# Antibody replacements at the surface of MAH_0816

The target is the putative lipoprotein MAH_0816 from Mycobacterium avium subsp. hominissuis.

Target sequence (residues written without a prefix): CSSRSASAVSSTATVTVDGKDSTMHIVKCTQLEWYRMINIGSDFAGAKIVIDQRAHPVTAESVRIQNLNGFTGMYSRGGDGNADLRLSGDKFTITGTAHGYKADKPGDAATATFKIVTAC

Starting antibody Fv (heavy chain H: and light chain L:, each numbered sequentially): VH: QVQLVQSGAEVKKPGASVKVSCKASGYTFIESAHNWVRQAPGQGLEWMGWIYLDFGMINYAQKVQGRVTMTADTSTSTAYMDLRSLRSDDTAVYYCARTKITGTDSYIDVWGQGTTVTVSS VL: DIVMTQTPLSLSVTPGQPASISCKSSQSLLDSNGNTKLYWYLQKPGQPPQLLIYKVSNRFSGVPDRFSGSGSGTDFTLKISRVEAEDVGIYYCMQAGYFPLTFGQGTKVEIK

Modelled complex:
Amino acid sequence: CSSRSASAVSSTATVTVDGKDSTMHIVKCTQLEWYRMINIGSDFAGAKIVIDQRAHPVTAESVRIQNLNGFTGMYSRGGDGNADLRLSGDKFTITGTAHGYKADKPGDAATATFKIVTAC
Amino acid sequence: QVQLVQSGAEVKKPGASVKVSCKASGYTFIESAHNWVRQAPGQGLEWMGWIYLDFGMINYAQKVQGRVTMTADTSTSTAYMDLRSLRSDDTAVYYCARTKITGTDSYIDVWGQGTTVTVSS
Amino acid sequence: DIVMTQTPLSLSVTPGQPASISCKSSQSLLDSNGNTKLYWYLQKPGQPPQLLIYKVSNRFSGVPDRFSGSGSGTDFTLKISRVEAEDVGIYYCMQAGYFPLTFGQGTKVEIK
Repeated sequence: CSSRSASAVSSTATVTVDGKDSTMHIVKCTQLEWYRMINIGSDFAGAKIVIDQRAHPVTAESVRIQNLNGFTGMYSRGGDGNADLRLSGDKFTITGTAHGYKADKPGDAATATFKIVTAC
Repeated sequence: QVQLVQSGAEVKKPGASVKVSCKASGYTFIESAHNWVRQAPGQGLEWMGWIYLDFGMINYAQKVQGRVTMTADTSTSTAYMDLRSLRSDDTAVYYCARTKITGTDSYIDVWGQGTTVTVSS
Repeated sequence: DIVMTQTPLSLSVTPGQPASISCKSSQSLLDSNGNTKLYWYLQKPGQPPQLLIYKVSNRFSGVPDRFSGSGSGTDFTLKISRVEAEDVGIYYCMQAGYFPLTFGQGTKVEIK
């Protein structure tokens, strides 16, 4: 009996921040126990998503955005902002709001909307 | 070769603190999670918590919440566990243990040699 | 916390004979993705634990095929088809499907 591990699939993801789309071609998916983790793009520009798989339906635990449309910030469950996660087939769609800052005014707090469409 | 090497045995009085180190080698430190697990004399294993820096995750078991701090230094590939307000029932061997994280699996696969902490009056 | 209950707590086995260890969880370990994060460890005398089986039935690298794991839901079993002298120690099941991670109380296996 062969063990089958679902590997991270190199695919595309679309990350929309305040209505501006970024198409990313590096998507890495990993698993830590009950968390599914998705790393989109790079440390310089991208997104990191943690999905809590204990719930039905599954929920977003956190969304971290780095330097997309000039925005850097995050949403965490229980904190400011929100995230809604929908799964259709193998596609994750995560929408919500995050708090952070804009690159041109890093000392000022900012809020951004996000939509992330990705697959593992 | 993947290896975890822990700091030496400690003898402490009640009310003191202890900080145990766990130096990792043979793998990319930030890409794994690091657990702390203790074993009182003649007793079973008790998970205390984990740290996973790549996603900024630190979680502690409720029994030690408030008395434990887990940290890591990526420049030296070293994990630390600081346990405060020690009591005699904290006497145990303390293990660090790596969780290897893959695309679909995670498992604790490598353990340090253990650090004996004795708390006595 | 999920309680993991092992039976028996102690086994005395003639070399070459089979051994079977039961592990029961206080609630189902089946997660929403159909995975079951149930693990088996062996702690040999004077050594840290070592991984034998991950996700119920998958043997870890280097583990002899005389070790096998099975089960689902709340009931899990580790079997050793032919116990050898090097298999002595304390066997633990562990669940990692729900916070916090919890271990069974251990089953000591000895050669008689």

None of these antibodies has been made or assayed, so every structure and binding effect is a prediction.

## The heavy chain around target Q31 and L32

H:A33 rests against target L32, and H:Y52 against L32 and M37. Does H:A33K/H:Y52I enhance binding?

No, it is predicted to reduce binding sharply. The mutant cannot be placed reliably on the target, so its contacts offer no explanation. A long, charged lysine may fit poorly beside hydrophobic L32, though neither replacement is tried alone. The starting design remains the current lead.

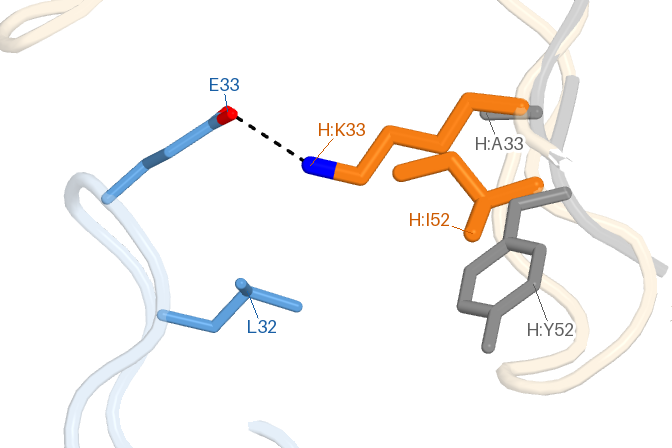
H:A33K/H:Y52I near L32 and E33, with the old binder overlaid on the new pose, old side chains gray, new ones orange and target residues blue. The close-ups each come from a single predicted structure, whose polar contacts are dashed; the description keeps to bonds found in a majority of the models.

The backbone of H:T102 hydrogen-bonds to that of target Q31. Assume H:T102H is introduced. Is binding predicted to drop?

No, it is predicted to stay level, and the mutant is set aside. The histidine only grazes S2 and S5. H:G103 takes over the Q31 bond while giving up its bond to R36, suggesting that the loop can adjust.

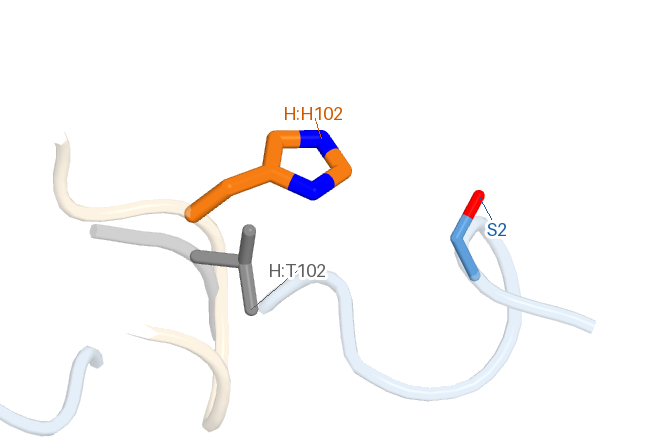
H:T102H beside target S2.

## The light chain around target E33 and W34

L:F99 lies against target W34. Is L:F99Y expected to be affinity-enhancing or affinity-reducing?

It is expected to be enhancing, and the mutant becomes the current lead. Tyrosine keeps the W34 contact while touching and hydrogen-bonding to E33, and the L:G97 backbone gains a bond to R54. The added hydroxyl probably gives the glutamate a partner without sacrificing the aromatic ring, outweighing contacts lost by H:A33 and H:W50.

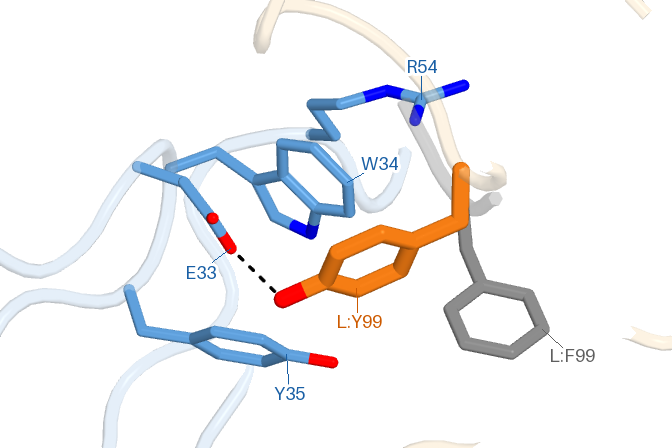
L:F99Y among target E33, W34, Y35 and R54.

H:Y52 contacts target L32 and M37, H:G56 skims R64, and L:Y99 engages E33 and W34. How would you describe the impact of H:Y52L/H:G56E/L:Y99L on binding?

Negligible, by prediction, so the current lead stands. H:L52 retains only M37, and L:L99 only W34, while H:E56 forms a salt bridge with R64. The new charge pair may offset what the leucines give up.

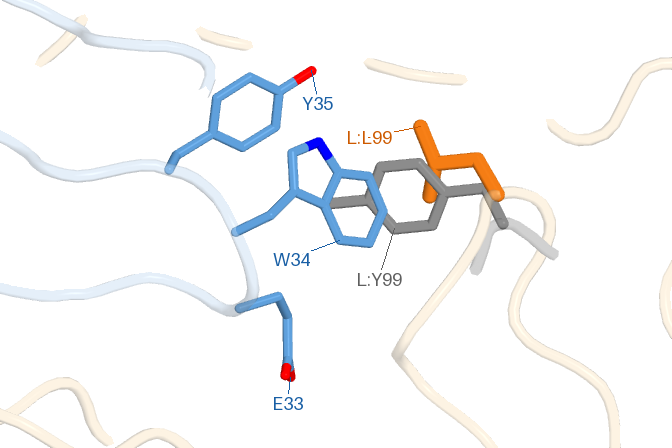
L:Y99L with target E33, W34 and Y35.

L:L101 makes only faint contact with target E33. Is L:L101Y an improvement over the current lead?

Yes, a predicted improvement, and it is carried forward. The tyrosine settles against E33 and hydrogen-bonds to it, although H:S106 loses its bond to the E33 backbone. Greater reach and a hydroxyl probably suit this carboxylate better than a purely hydrocarbon side chain does.

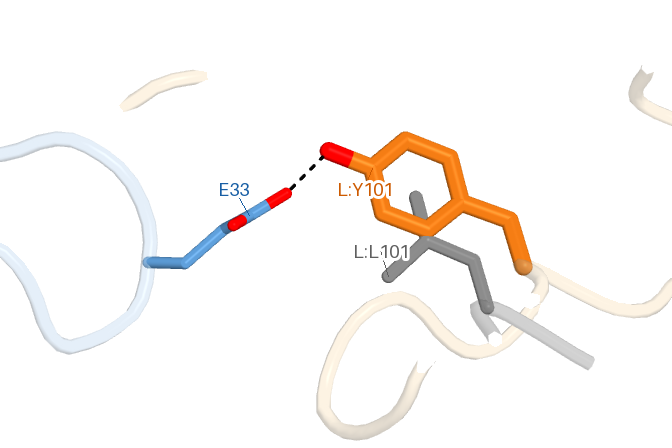
L:L101Y next to target E33.

## The charged side chains of the target

H:D54 holds target K48 through a salt bridge and a backbone hydrogen bond, while H:T104 brushes Q31. Does H:D54E/H:T104D enhance binding?

Yes, it enhances predicted binding, and both replacements enter the current lead. H:E54 keeps the backbone bond but trades the salt bridge for a hydrogen bond to N39. H:D104 still only brushes Q31, and H:M57 regains contact with M37. These changes do not clearly explain the gain, and neither replacement can be credited alone.

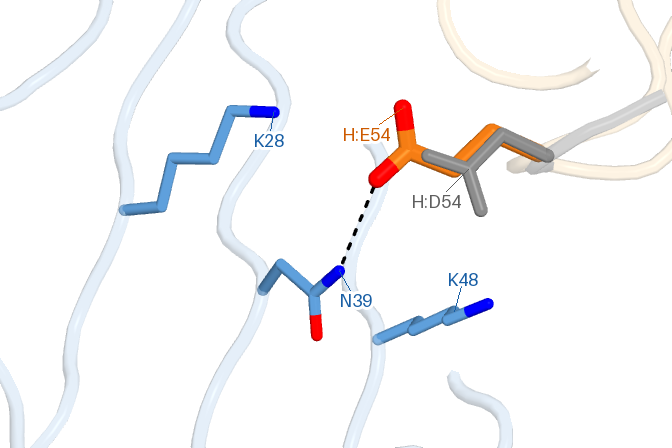
H:D54E with target K28, N39 and K48.

H:E31 forms a salt bridge with target K28, whereas L:N58 has no lasting contact with the target. Assume H:E31Q/L:N58L is introduced. Is binding predicted to drop?

No, it is predicted to hold steady, and neither replacement is kept. Neutral H:Q31 scarcely reaches K28, and L:L58 finds no partner. H:D104 gains a salt bridge with R36 and a bond to the R4 backbone, which may compensate for the lost charge pair.

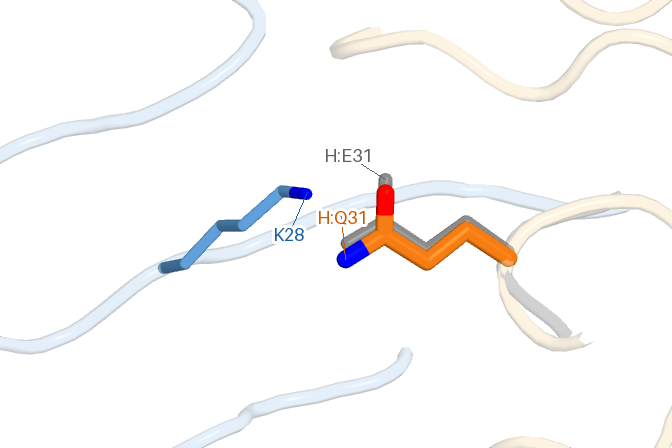
H:E31Q beside target K28.

H:W50 leans on target L32. Is H:W50R expected to raise or lower affinity?

It is expected to do neither, so tryptophan stays. Arginine preserves the L32 contact, probably through its hydrocarbon stem, and forms a salt bridge with E33. Meanwhile H:E31 switches from K28 to R4, H:F55 leaves I49, and H:S106 leaves L32. Gains and losses may simply cancel.

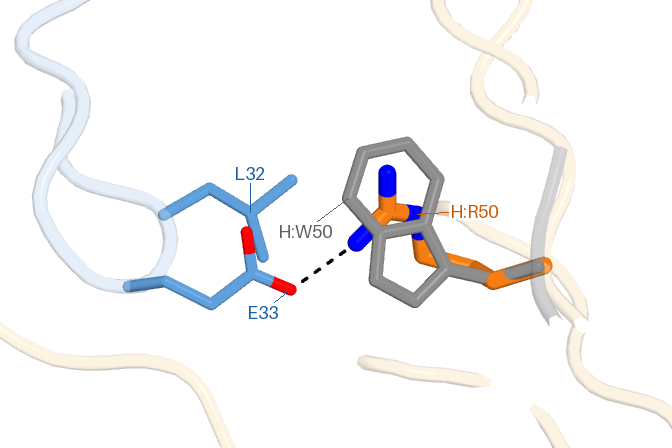
H:W50R with target L32 and E33.

H:E54 hydrogen-bonds to target N39 and K48, H:G56 skims R64, and L:K37 lies against E33. How would you describe the impact of H:E54D/H:G56D/L:K37F on binding?

Positive, according to the prediction, and this mutant becomes the current lead. H:D54 restores the K48 salt bridge, H:D56 adds one with R64, and L:F37 maintains contact with E33. Elsewhere, L:D31 pairs with R54 and H:S106 recovers its bond to the E33 backbone. Matching acidic side chains to basic ones plausibly helps, but the share due to each replacement is unknown.

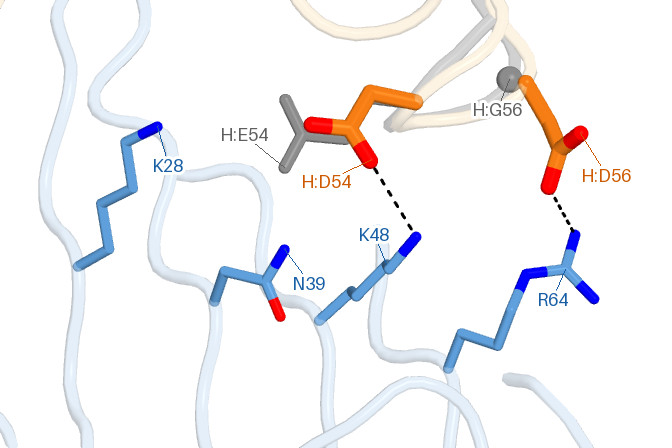
H:E54D/H:G56D among target K28, N39, K48 and R64.

## The loops facing target E33 and R54

L:Y98 lightly touches target W34 and R54, while L:Y101 rests on E33 and hydrogen-bonds to it. Is L:Y98R/L:Y101H an improvement over the current lead?

No, it is predicted to be on par and is not adopted. L:R98 only grazes W34, and L:H101 preserves the E33 hydrogen bond with less surface contact. Another polar ring can apparently serve at L:101, while L:98 seems peripheral.

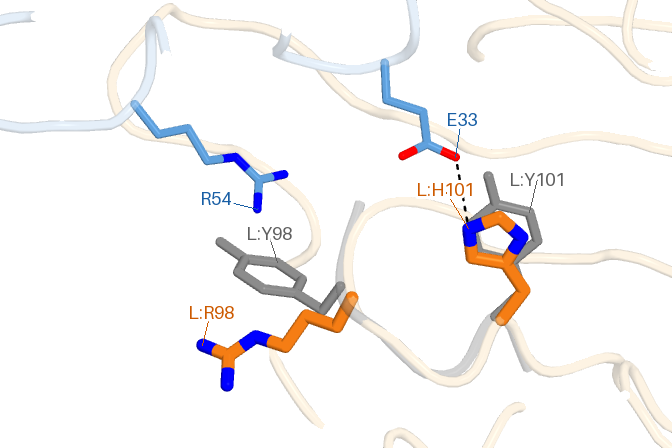
L:Y98R/L:Y101H with target E33 and R54.

H:D104 brushes target Q31, L:F37 contacts E33, and L:Y99 bonds to E33 while lying against W34. Does H:D104T/L:F37K/L:Y99L enhance binding?

No, it greatly reduces predicted binding and is discarded. H:T104 meets S3 and L:K37 still touches E33. L:L99 keeps W34 but cannot hydrogen-bond to E33, and H:S106 loses its hold on L32 and E33, although H:W50 gains a bond to E33. Since L:Y99L is tolerated in an earlier combination, the fall probably also depends on the accompanying reversions or on the lack of a compensating gain.

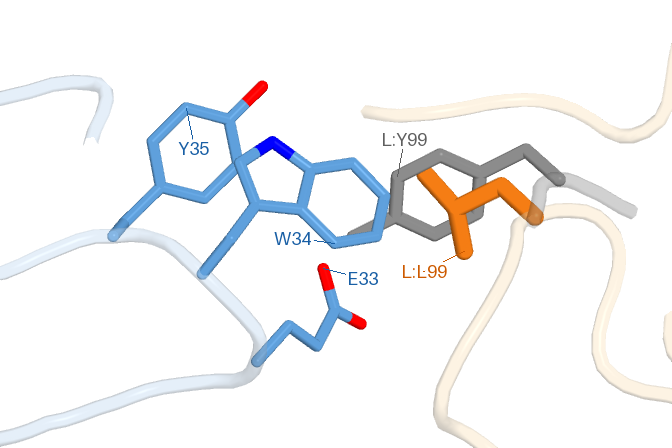
L:Y99L beside target E33, W34 and Y35.

H:E31 pairs with target K28, H:S106 touches L32 and bonds to the E33 backbone, and the L:G97 backbone bonds to R54. Assume H:E31W/H:S106V/L:G97Y is introduced. Is binding predicted to drop?

Yes, it is predicted to drop steeply, so the current lead stays. H:W31 lies against S2 and R4 instead of K28. H:V106 retains L32 but has no hydroxyl for E33, and L:Y97 keeps its backbone bond while pressing against R54. The backbone bonds from H:T102 to Q31 and H:G103 to R36 disappear. Added bulk may displace this heavy-chain loop, though no single replacement can be blamed.

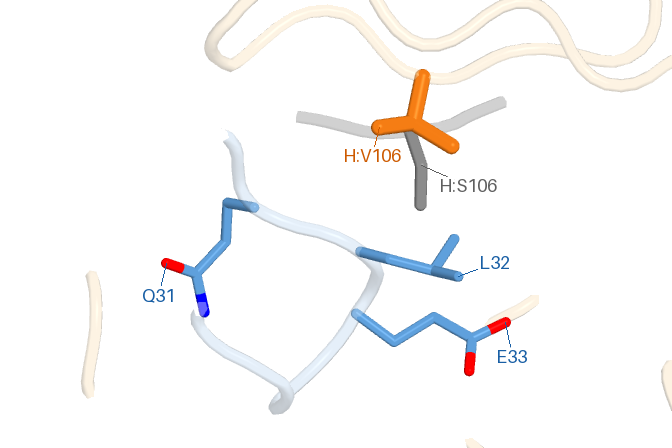
H:S106V with target Q31, L32 and E33.

## The heavy-chain loop beside target R36

H:G103 hydrogen-bonds to target R36 through its backbone. Is H:G103W expected to be affinity-enhancing or affinity-reducing?

It is expected to be neither, and glycine is retained. Tryptophan keeps the R36 bond and spreads across R4, S7, C29 and C120. The target's N-terminal stretch may be flexible enough to make room for a large ring without rewarding the extra contact.

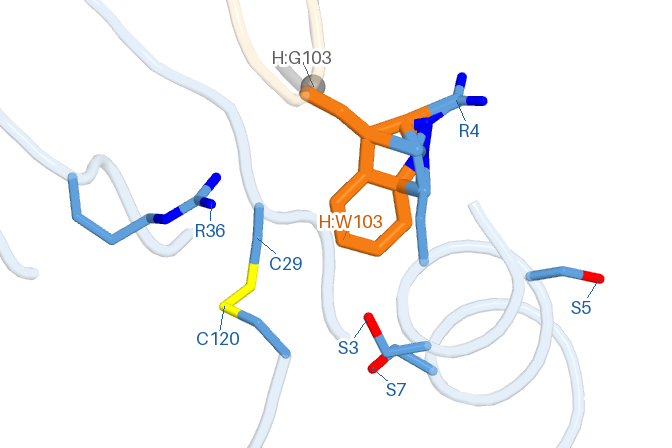
H:G103W among target S3, R4, S5, S7, C29, R36 and C120.

H:Y52 contacts target L32 and M37, H:G103 bonds to R36, and L:Y101 bonds to E33. How would you describe the impact of H:Y52L/H:G103D/L:Y101L on binding?

The predicted impact is negligible, leaving the current lead unchanged. Both leucines hardly reach their former partners. H:D103 keeps the R36 bond and adds hydrogen bonds to the backbone of R4, S5 and A6, while H:D54 gains bonds to N39 and R64. These additions may balance the loss of the tyrosines.

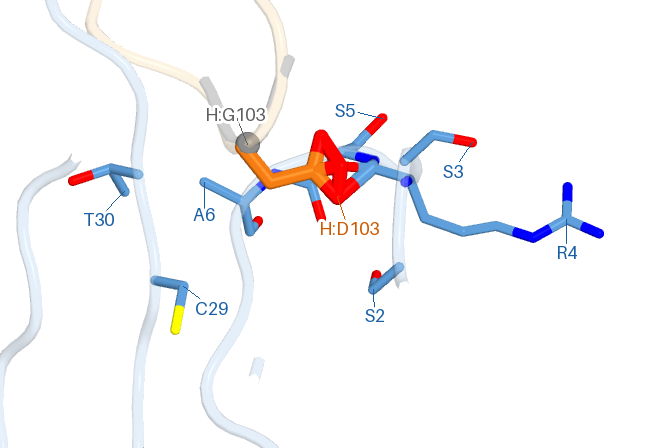
H:G103D with target S2, S3, R4, S5, A6, C29 and T30.

## The whole interface

The best design carries H:G56D/H:T104D/L:K37F/L:F99Y/L:L101Y and is predicted to bind far better than the start, with a confidently modelled interface.

Its sequence: VH: QVQLVQSGAEVKKPGASVKVSCKASGYTFIESAHNWVRQAPGQGLEWMGWIYLDFDMINYAQKVQGRVTMTADTSTSTAYMDLRSLRSDDTAVYYCARTKITGDDSYIDVWGQGTTVTVSS VL: DIVMTQTPLSLSVTPGQPASISCKSSQSLLDSNGNTFLYWYLQKPGQPPQLLIYKVSNRFSGVPDRFSGSGSGTDFTLKISRVEAEDVGIYYCMQAGYYPYTFGQGTKVEIK

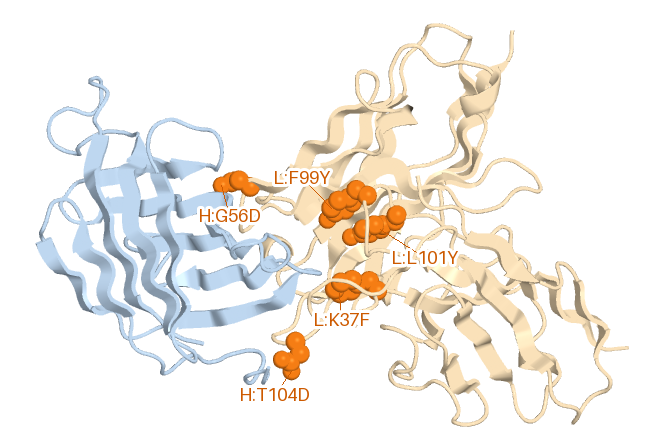
The final complex, with the target pale blue, the binder pale orange and side chains that differ from the start as orange spheres.

The predictions favor hydrogen-bonding rings around target E33. Tyrosines at L:99 and L:101 have the clearest support, since each helps as a lone replacement, and L:Y99 also covers W34. Histidine appears tolerated at L:101, while mutants that put leucine in place of either tyrosine at best break even.

Around target L32, M37 and V50, the favored design keeps aromatic and aliphatic side chains: H:W50, H:Y52, H:F55, H:M57 and H:I101. Acidic residues meet the target's basic ones, with H:D54 at K48, H:D56 at R64, L:D31 at R54 and the apparently dispensable H:E31 at K28. H:D56, H:D104 and L:F37 are supported only in combinations.

The predictions also favor preserving the heavy-chain loop's hold on Q31, R36 and E33, through the backbone of H:T102 and H:G103 and a small, polar H:S106. They argue against the combinations that put lysine at H:33 with isoleucine at H:52, enlarge H:31, H:106 and L:97 together, or remove H:D104, L:F37 and L:Y99 at once. Extra contact alone, as with tryptophan at H:103, brings no predicted gain.